# Designing a minibinder against a CASTOR ACT domain-containing protein

The target is a CASTOR ACT domain-containing protein from Actinomycetes, possibly a single domain of it.

Target sequence: MPREYSVTITPQILRVLPGRHAIVAGRPSQGDEVAAFVDAPDDPTTVREARAGEETWRAISSHGSAHGLETAGMTASLLVPLAAADVGVFVTSTSRADLVHVAEAQLDLAVTALTEAGHVVER

Starting binder sequence: SRERLAKMMLQYFEEDNGLIESAEYEFIGDNTIEAYVIIDGLRYKVIISYDPETNTARFIVWDLNQ

Structure prediction before any mutation:
Amino acid sequence: MPREYSVTITPQILRVLPGRHAIVAGRPSQGDEVAAFVDAPDDPTTVREARAGEETWRAISSHGSAHGLETAGMTASLLVPLAAADVGVFVTSTSRADLVHVAEAQLDLAVTALTEAGHVVER
Amino acid sequence: SRERLAKMMLQYFEEDNGLIESAEYEFIGDNTIEAYVIIDGLRYKVIISYDPETNTARFIVWDLNQ
Repeated sequence: MPREYSVTITPQILRVLPGRHAIVAGRPSQGDEVAAFVDAPDDPTTVREARAGEETWRAISSHGSAHGLETAGMTASLLVPLAAADVGVFVTSTSRADLVHVAEAQLDLAVTALTEAGHVVER
Repeated sequence: SRERLAKMMLQYFEEDNGLIESAEYEFIGDNTIEAYVIIDGLRYKVIISYDPETNTARFIVWDLNQ
């Protein structure tokens, strides 16, 4: 017997943040301008201001559609269209929003994919 | 693009049903695909229809295993 179900995609207001970041293994060093630190025991990871010559990542924030930690499906609505466009991501969340980093080289593609999925992306 | 729409619909299917090991699909309408997928070695037919007016995807799933 077939089963049926539906998924509704909630459009969000997203903003491309101005910071240019590097995503590096390890803990922050003295003098780093740190945007995020994930203190994972096996794989600590630092997001910091990018230096000359480093691969640059840009953050896309969902703060314009701010939500609590318990709001289901909001992160998936961002990640699914990005995955469908073959955009690599590094995902961090705040207490109110998602923060999705994409490589600078893929930023235009990412914005296009999110817009086609029904989101509003402010640059 | 139609390809990105189809990938998006299949990714939403994957989120609810498990990792797609393989998929073959074709459009049978402007926003509707018929797909044959393998998940955990099992075969399924799925029809996925996307309604842009409501941002809703509808899934109809047949288990093809015997």

Every structure here, and every verdict on whether a mutation strengthens, weakens or preserves binding, is computed rather than measured.

## The first helix and the fourth strand

The first step mutates Tyr12 to Thr in the binder's first helix. Under this variant, interaction with the target is predicted to be disfavoured relative to the starting design. The tyrosine lies against the target's Val7, Ile9 and Val80, spanning a hydrophobic patch formed by a strand and a helix. With threonine, the binder cannot be placed reliably, so there are no new contacts to read. A short, branched side chain probably cannot cover what the ring covers. The starting design remains the incumbent, the best so far.

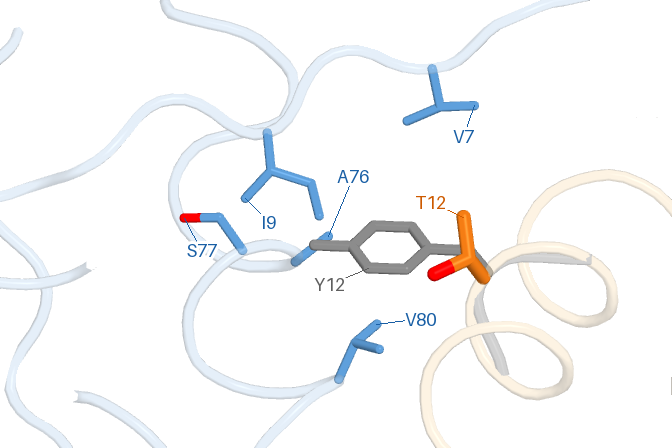
Tyr12 to Thr, laid onto the earlier design's pose near target Val7, Ile9 and Val80, with the old side chain gray, the new one orange and the target's residues blue. Each close-up shows one of several predicted models, with close polar atoms joined by dashes; only those that persist from model to model count as bonds in the text.

Next comes Phe59 to Leu, in the binder's fourth strand, and the prediction is a regression from the incumbent. Phe59 makes a backbone hydrogen bond with the target's Tyr5 and rests its ring against target Tyr5 and Val7. The leucine variant yields no dependable model of the complex. Leucine is also hydrophobic, which suggests that the size or flat shape of the ring matters here. Phe59 stays.

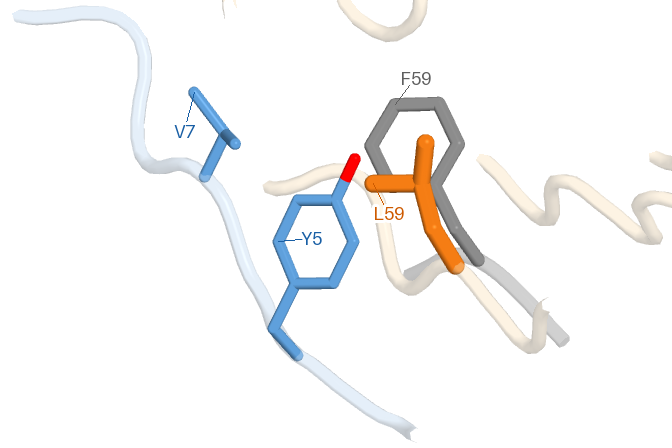
Phe59 to Leu, with target Tyr5 and Val7.

For this binder, Ala57 to Thr, on the same strand, is predicted to be about neutral for binding. Either residue makes a backbone hydrogen bond with the target's Val7, as expected for a bond that uses no side-chain atoms. Elsewhere, binder Met8 gains contact with target Pro81, and binder Asn55 gains a hydrogen bond to the backbone of target Ile9. These additions bring no clear benefit, and the mutation is not carried forward.

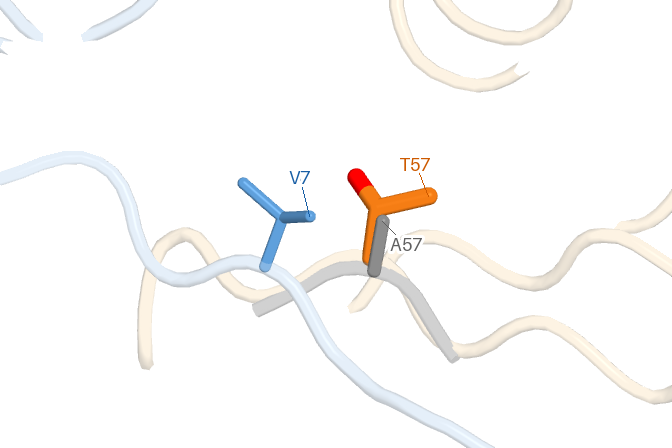
Ala57 to Thr, with target Val7.

## The helix face over the target's Val80

With Met8 to Arg, in the binder's first helix, the modelled interaction is strongly favoured. Methionine contacts the target's Val80, while arginine keeps that contact and extends to Pro81 and Ala117. Binder Ser1 also gains a hydrogen bond from its backbone to target Glu116, and binder Asn55 one to the backbone of target Ile9, although binder Tyr12 loses touch with target Val7.

A charged residue can suit a nonpolar surface when, like arginine, it has a hydrocarbon stem to lay along that surface and a tip that can stay near water. The likely advantage here is reach, since one side chain now links two target helices. This variant becomes the incumbent.

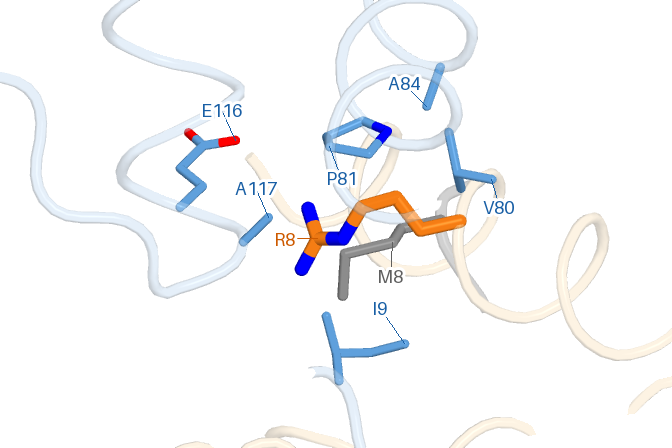
Met8 to Arg, with target residues including Val80, Pro81, Glu116 and Ala117.

One turn along the binder's helix, Gln11 to Ala is a predicted improvement on the incumbent. Glutamine only grazes the target's Val80, Ala83 and Ala84, whereas alanine settles against Val80. Binder Arg8 also gains a hydrogen bond to the backbone of target Glu116. Alanine favours helices and presents a small nonpolar group, which plausibly fits this surface better than a flexible amide does. The incumbent now carries both Arg8 and Ala11.

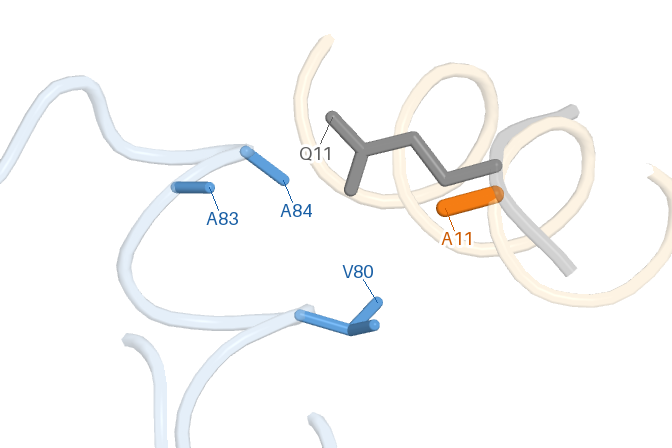
Gln11 to Ala, with target Val80, Ala83 and Ala84.

## Side chains along the strand and helix

The next step tries Phe59 to Leu on this incumbent, and it is expected to hinder binding severely. This time there is a structure to read. Leucine preserves the backbone hydrogen bond and the side-chain contact with the target's Tyr5, but no longer reaches Val7. That loss supports the earlier inference that the binder's strand needs a side chain broad enough to cover both residues. Phe59 is retained.

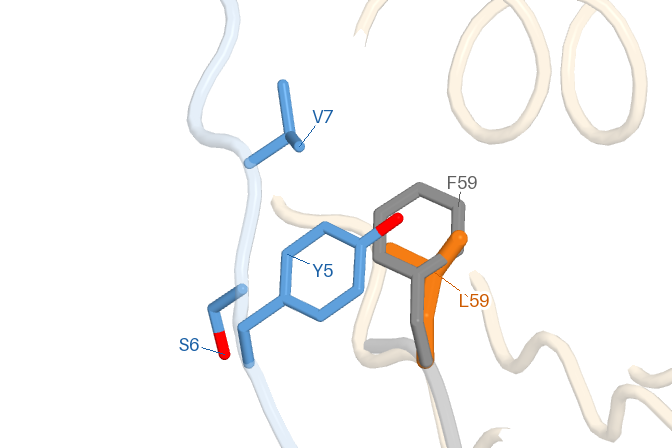
Phe59 to Leu, with target Tyr5, Ser6 and Val7.

Under Arg8 to His, back in the binder's helix, interaction is predicted to be heavily disfavoured. The incumbent's arginine lies across the target's Val80, Pro81 and Ala117 and bonds to the backbone of Glu116. With histidine, no trustworthy binding arrangement emerges. Its ring is shorter, stiffer and mostly uncharged at neutral pH, so it probably cannot bridge the same distance. The mutation is dropped.

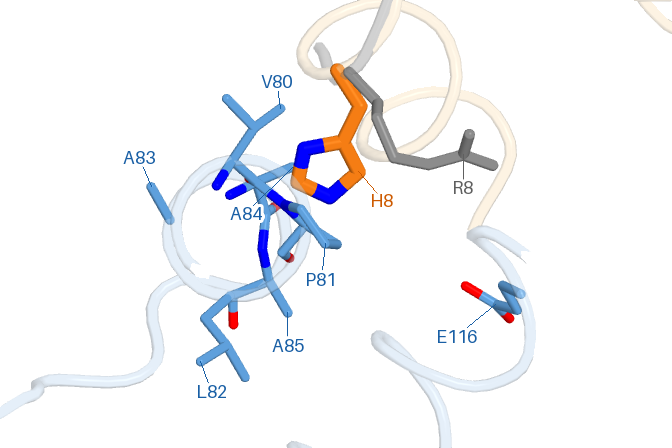
Arg8 to His, laid onto the earlier design's pose, with target residues including Val80, Pro81, Ala84 and Glu116.

Trp62 to Tyr, toward the end of the binder's fourth strand, makes essentially no computed difference. Both rings sit against the target's Pro2. Proline commonly nestles against aromatic faces, and either one seems to provide enough surface here. The incumbent keeps its tryptophan.

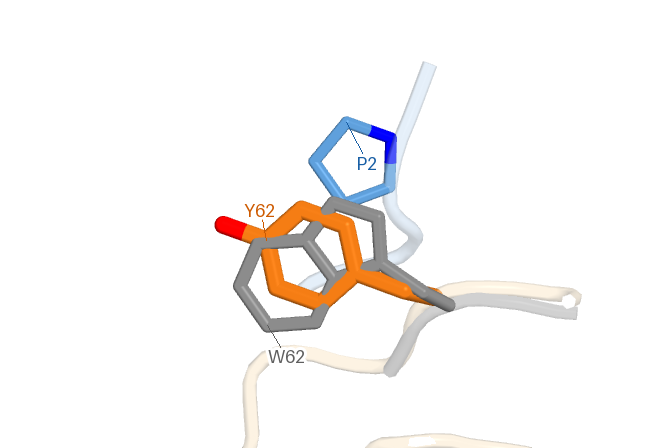
Trp62 to Tyr, with target Pro2.

## Around the rim of the interface

For this binder, Glu15 to Asp in the first helix is predicted to hinder binding. Glutamate brushes the target's Ala76 and Val80, while aspartate, one methylene shorter, holds no consistent contact. So light a touch does not explain the result well. Aspartate's poorer fit in helices may contribute, and Glu15 is kept.

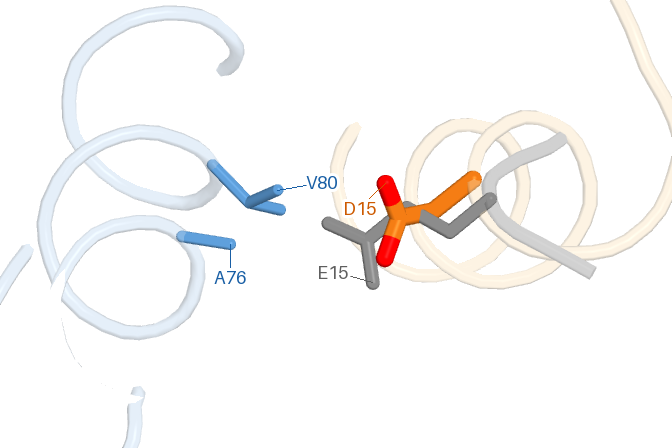
Glu15 to Asp, with target Ala76 and Val80.

With Val61 to Gln, in the binder's fourth strand, the modelled interaction is disfavoured. Both residues make a backbone hydrogen bond with the target's Arg3, but valine's close side-chain contact with that arginine gives way to a further hydrogen bond. At the other end of the strand, binder Asn55 loses its bonds to the backbones of target Ile9 and Ala117. An exposed hydrogen bond competes with water and may be a poor trade for a branched, nonpolar residue that favours strands. Val61 stays.

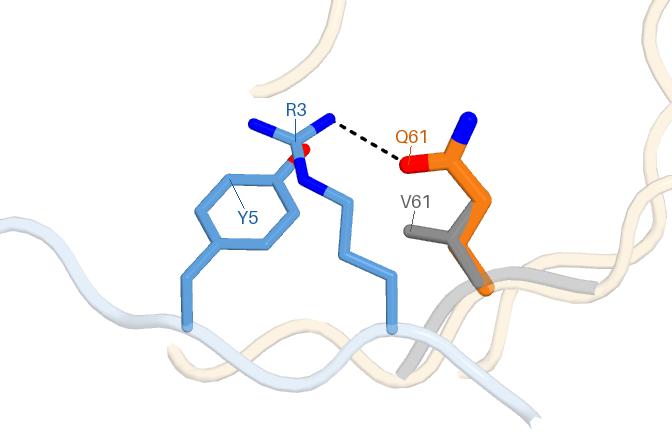
Val61 to Gln, with target Arg3 and Tyr5.

Tyr50 to Arg, in the binder's third strand, is a predicted regression from the incumbent. Tyrosine just reaches the target's Glu116 and Ala117. Arginine skims only Glu116 and forms no salt bridge despite the opposite charge. Binder Arg4 gains contact with target Ala84, but binder Arg8 loses its hydrogen bond to the backbone of target Glu116. The new side chain may unsettle the arrangement around Arg8, and it is not adopted.

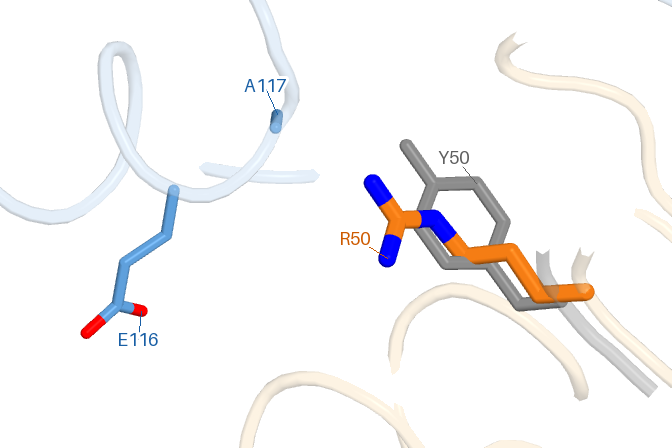
Tyr50 to Arg, with target Glu116 and Ala117.

## Facing the target's helices and edge strand

Arg8 to Ser, in the binder's helix, is expected to hinder binding greatly. Arginine's contacts with the target's Val80, Pro81, Glu116 and Ala117 give way to a complex too uncertain to interpret. Serine can form hydrogen bonds but has almost no stem to lay across this surface. As with histidine, insufficient reach is a reasonable inference, and Arg8 remains.

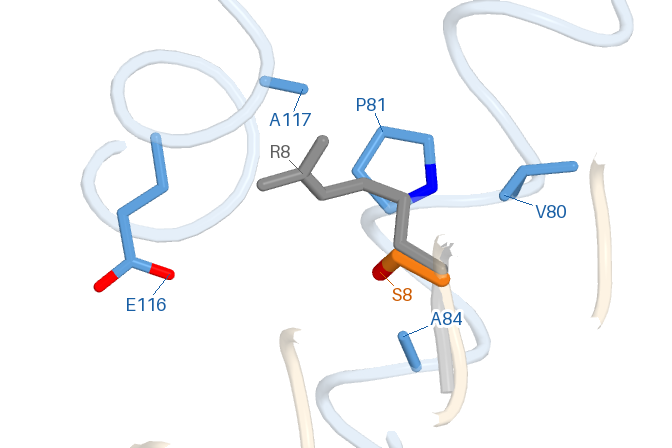
Arg8 to Ser, laid onto the earlier design's pose, with target residues including Val80, Pro81, Glu116 and Ala117.

Under Arg58 to Glu, in the binder's fourth strand, interaction is predicted to be disfavoured. This arginine forms a salt bridge with the target's Glu4 in the starting design, though in the incumbent it only brushes target Tyr5 and Ser6. Glutamate puts a negative charge close to that same Glu4. Repulsion is the likely cost, and a new contact between binder Arg4 and target Ala84 does not offset it. The incumbent is unchanged.

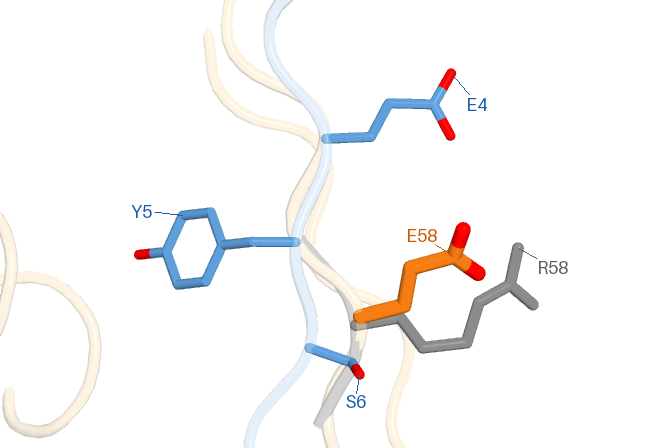
Arg58 to Glu, with target Glu4, Tyr5 and Ser6.

Tyr50 to Ile, in the binder's third strand, is a computed regression from the incumbent. Tyrosine's faint contacts with the target's Glu116 and Ala117 are replaced by an equally faint one with Ile9. Binder Asn55 picks up target Pro11, but loses its side-chain contact with target Ile9 and its hydrogen bonds to the backbones of Ile9 and Ala117. Both replacements for Tyr50 disturb another binder residue's contacts, so the ring may work mainly by positioning its neighbours. It is kept.

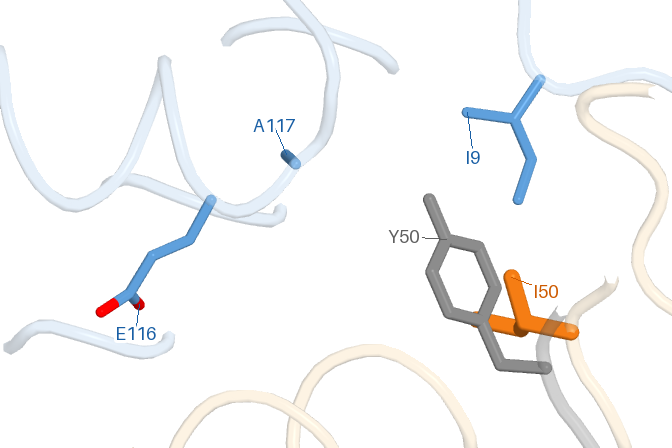
Tyr50 to Ile, with target Ile9, Glu116 and Ala117.

For this binder, Arg8 to Tyr in the first helix is predicted to hinder binding sharply. The binder shifts on the target, and tyrosine meets target Leu79, Val80 and Ala83, giving up arginine's contacts with Pro81, Glu116 and Ala117. New contacts appear between binder Arg4 and the backbone of target Val89, binder Leu5 and target Ala83, and binder Tyr12 and target Ala76. However, binder Ser1 and Arg4 both release target Glu116, and Arg4 also leaves target Ala85.

Bulk alone is apparently not enough. Methionine and arginine, both long and flexible, support the original placement, whereas the rigid ring seems unable to follow their path. Arg8 stays.

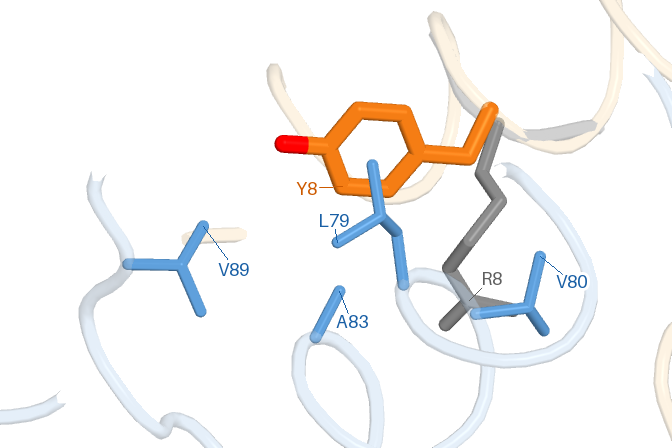
Arg8 to Tyr, with the old binder laid onto the new pose beside target Leu79, Val80, Ala83 and Val89.

With Ala57 to Tyr, in the binder's fourth strand, the modelled interaction is favoured. The backbone hydrogen bond with the target's Val7 persists, and the ring adds contact with target Ile9. Neither alanine nor threonine makes that contact, so the gain probably comes from a side chain long enough to cover more of this hydrophobic patch. This variant becomes the incumbent.

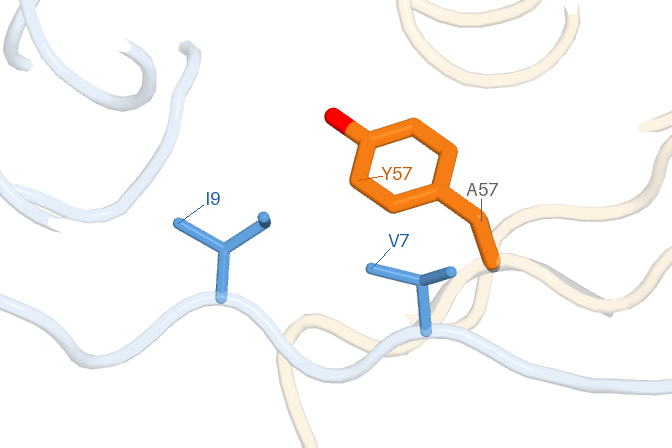
Ala57 to Tyr, with target Val7 and Ile9.

## What this target wants from a binder

The best design overall combines Met8 to Arg, Gln11 to Ala and Ala57 to Tyr. It is predicted to bind far better than the starting design, and its interface is modelled with confidence.

Final binder sequence: SRERLAKRMLAYFEEDNGLIESAEYEFIGDNTIEAYVIIDGLRYKVIISYDPETNTYRFIVWDLNQ

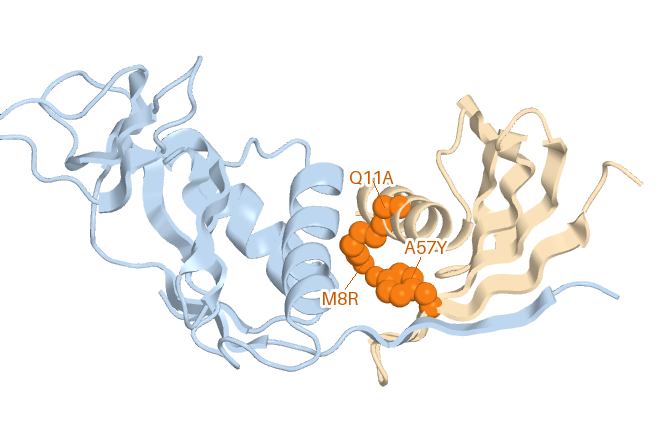
The whole final complex, with the target pale blue, the binder pale orange and the side chains that differ from the start as orange spheres.

The predictions favour a binder strand that pairs with the target's edge strand, through backbone hydrogen bonds from binder Asn55, Tyr57, Phe59 and Val61 to target Ile9, Val7, Tyr5 and Arg3. On the binder, they favour aromatic rings at positions 12, 57 and 59 to cover the adjoining hydrophobic surface, valine over glutamine at 61, and either tryptophan or tyrosine at 62.

Against the target's helices, they favour a long, flexible side chain at binder position 8, with arginine the best of those tried, and a small nonpolar one at 11. Binder Arg4 and Lys7 form modelled salt bridges with target Glu116 and Asp86, though neither was tested by mutation.

The changes the predictions disfavour are short or rigid residues at binder position 8, smaller side chains at 12 and 59, and a negative charge at 58 beside target Glu4. They also favour leaving binder Glu15 and Tyr50 in place, even though both touch the target only lightly.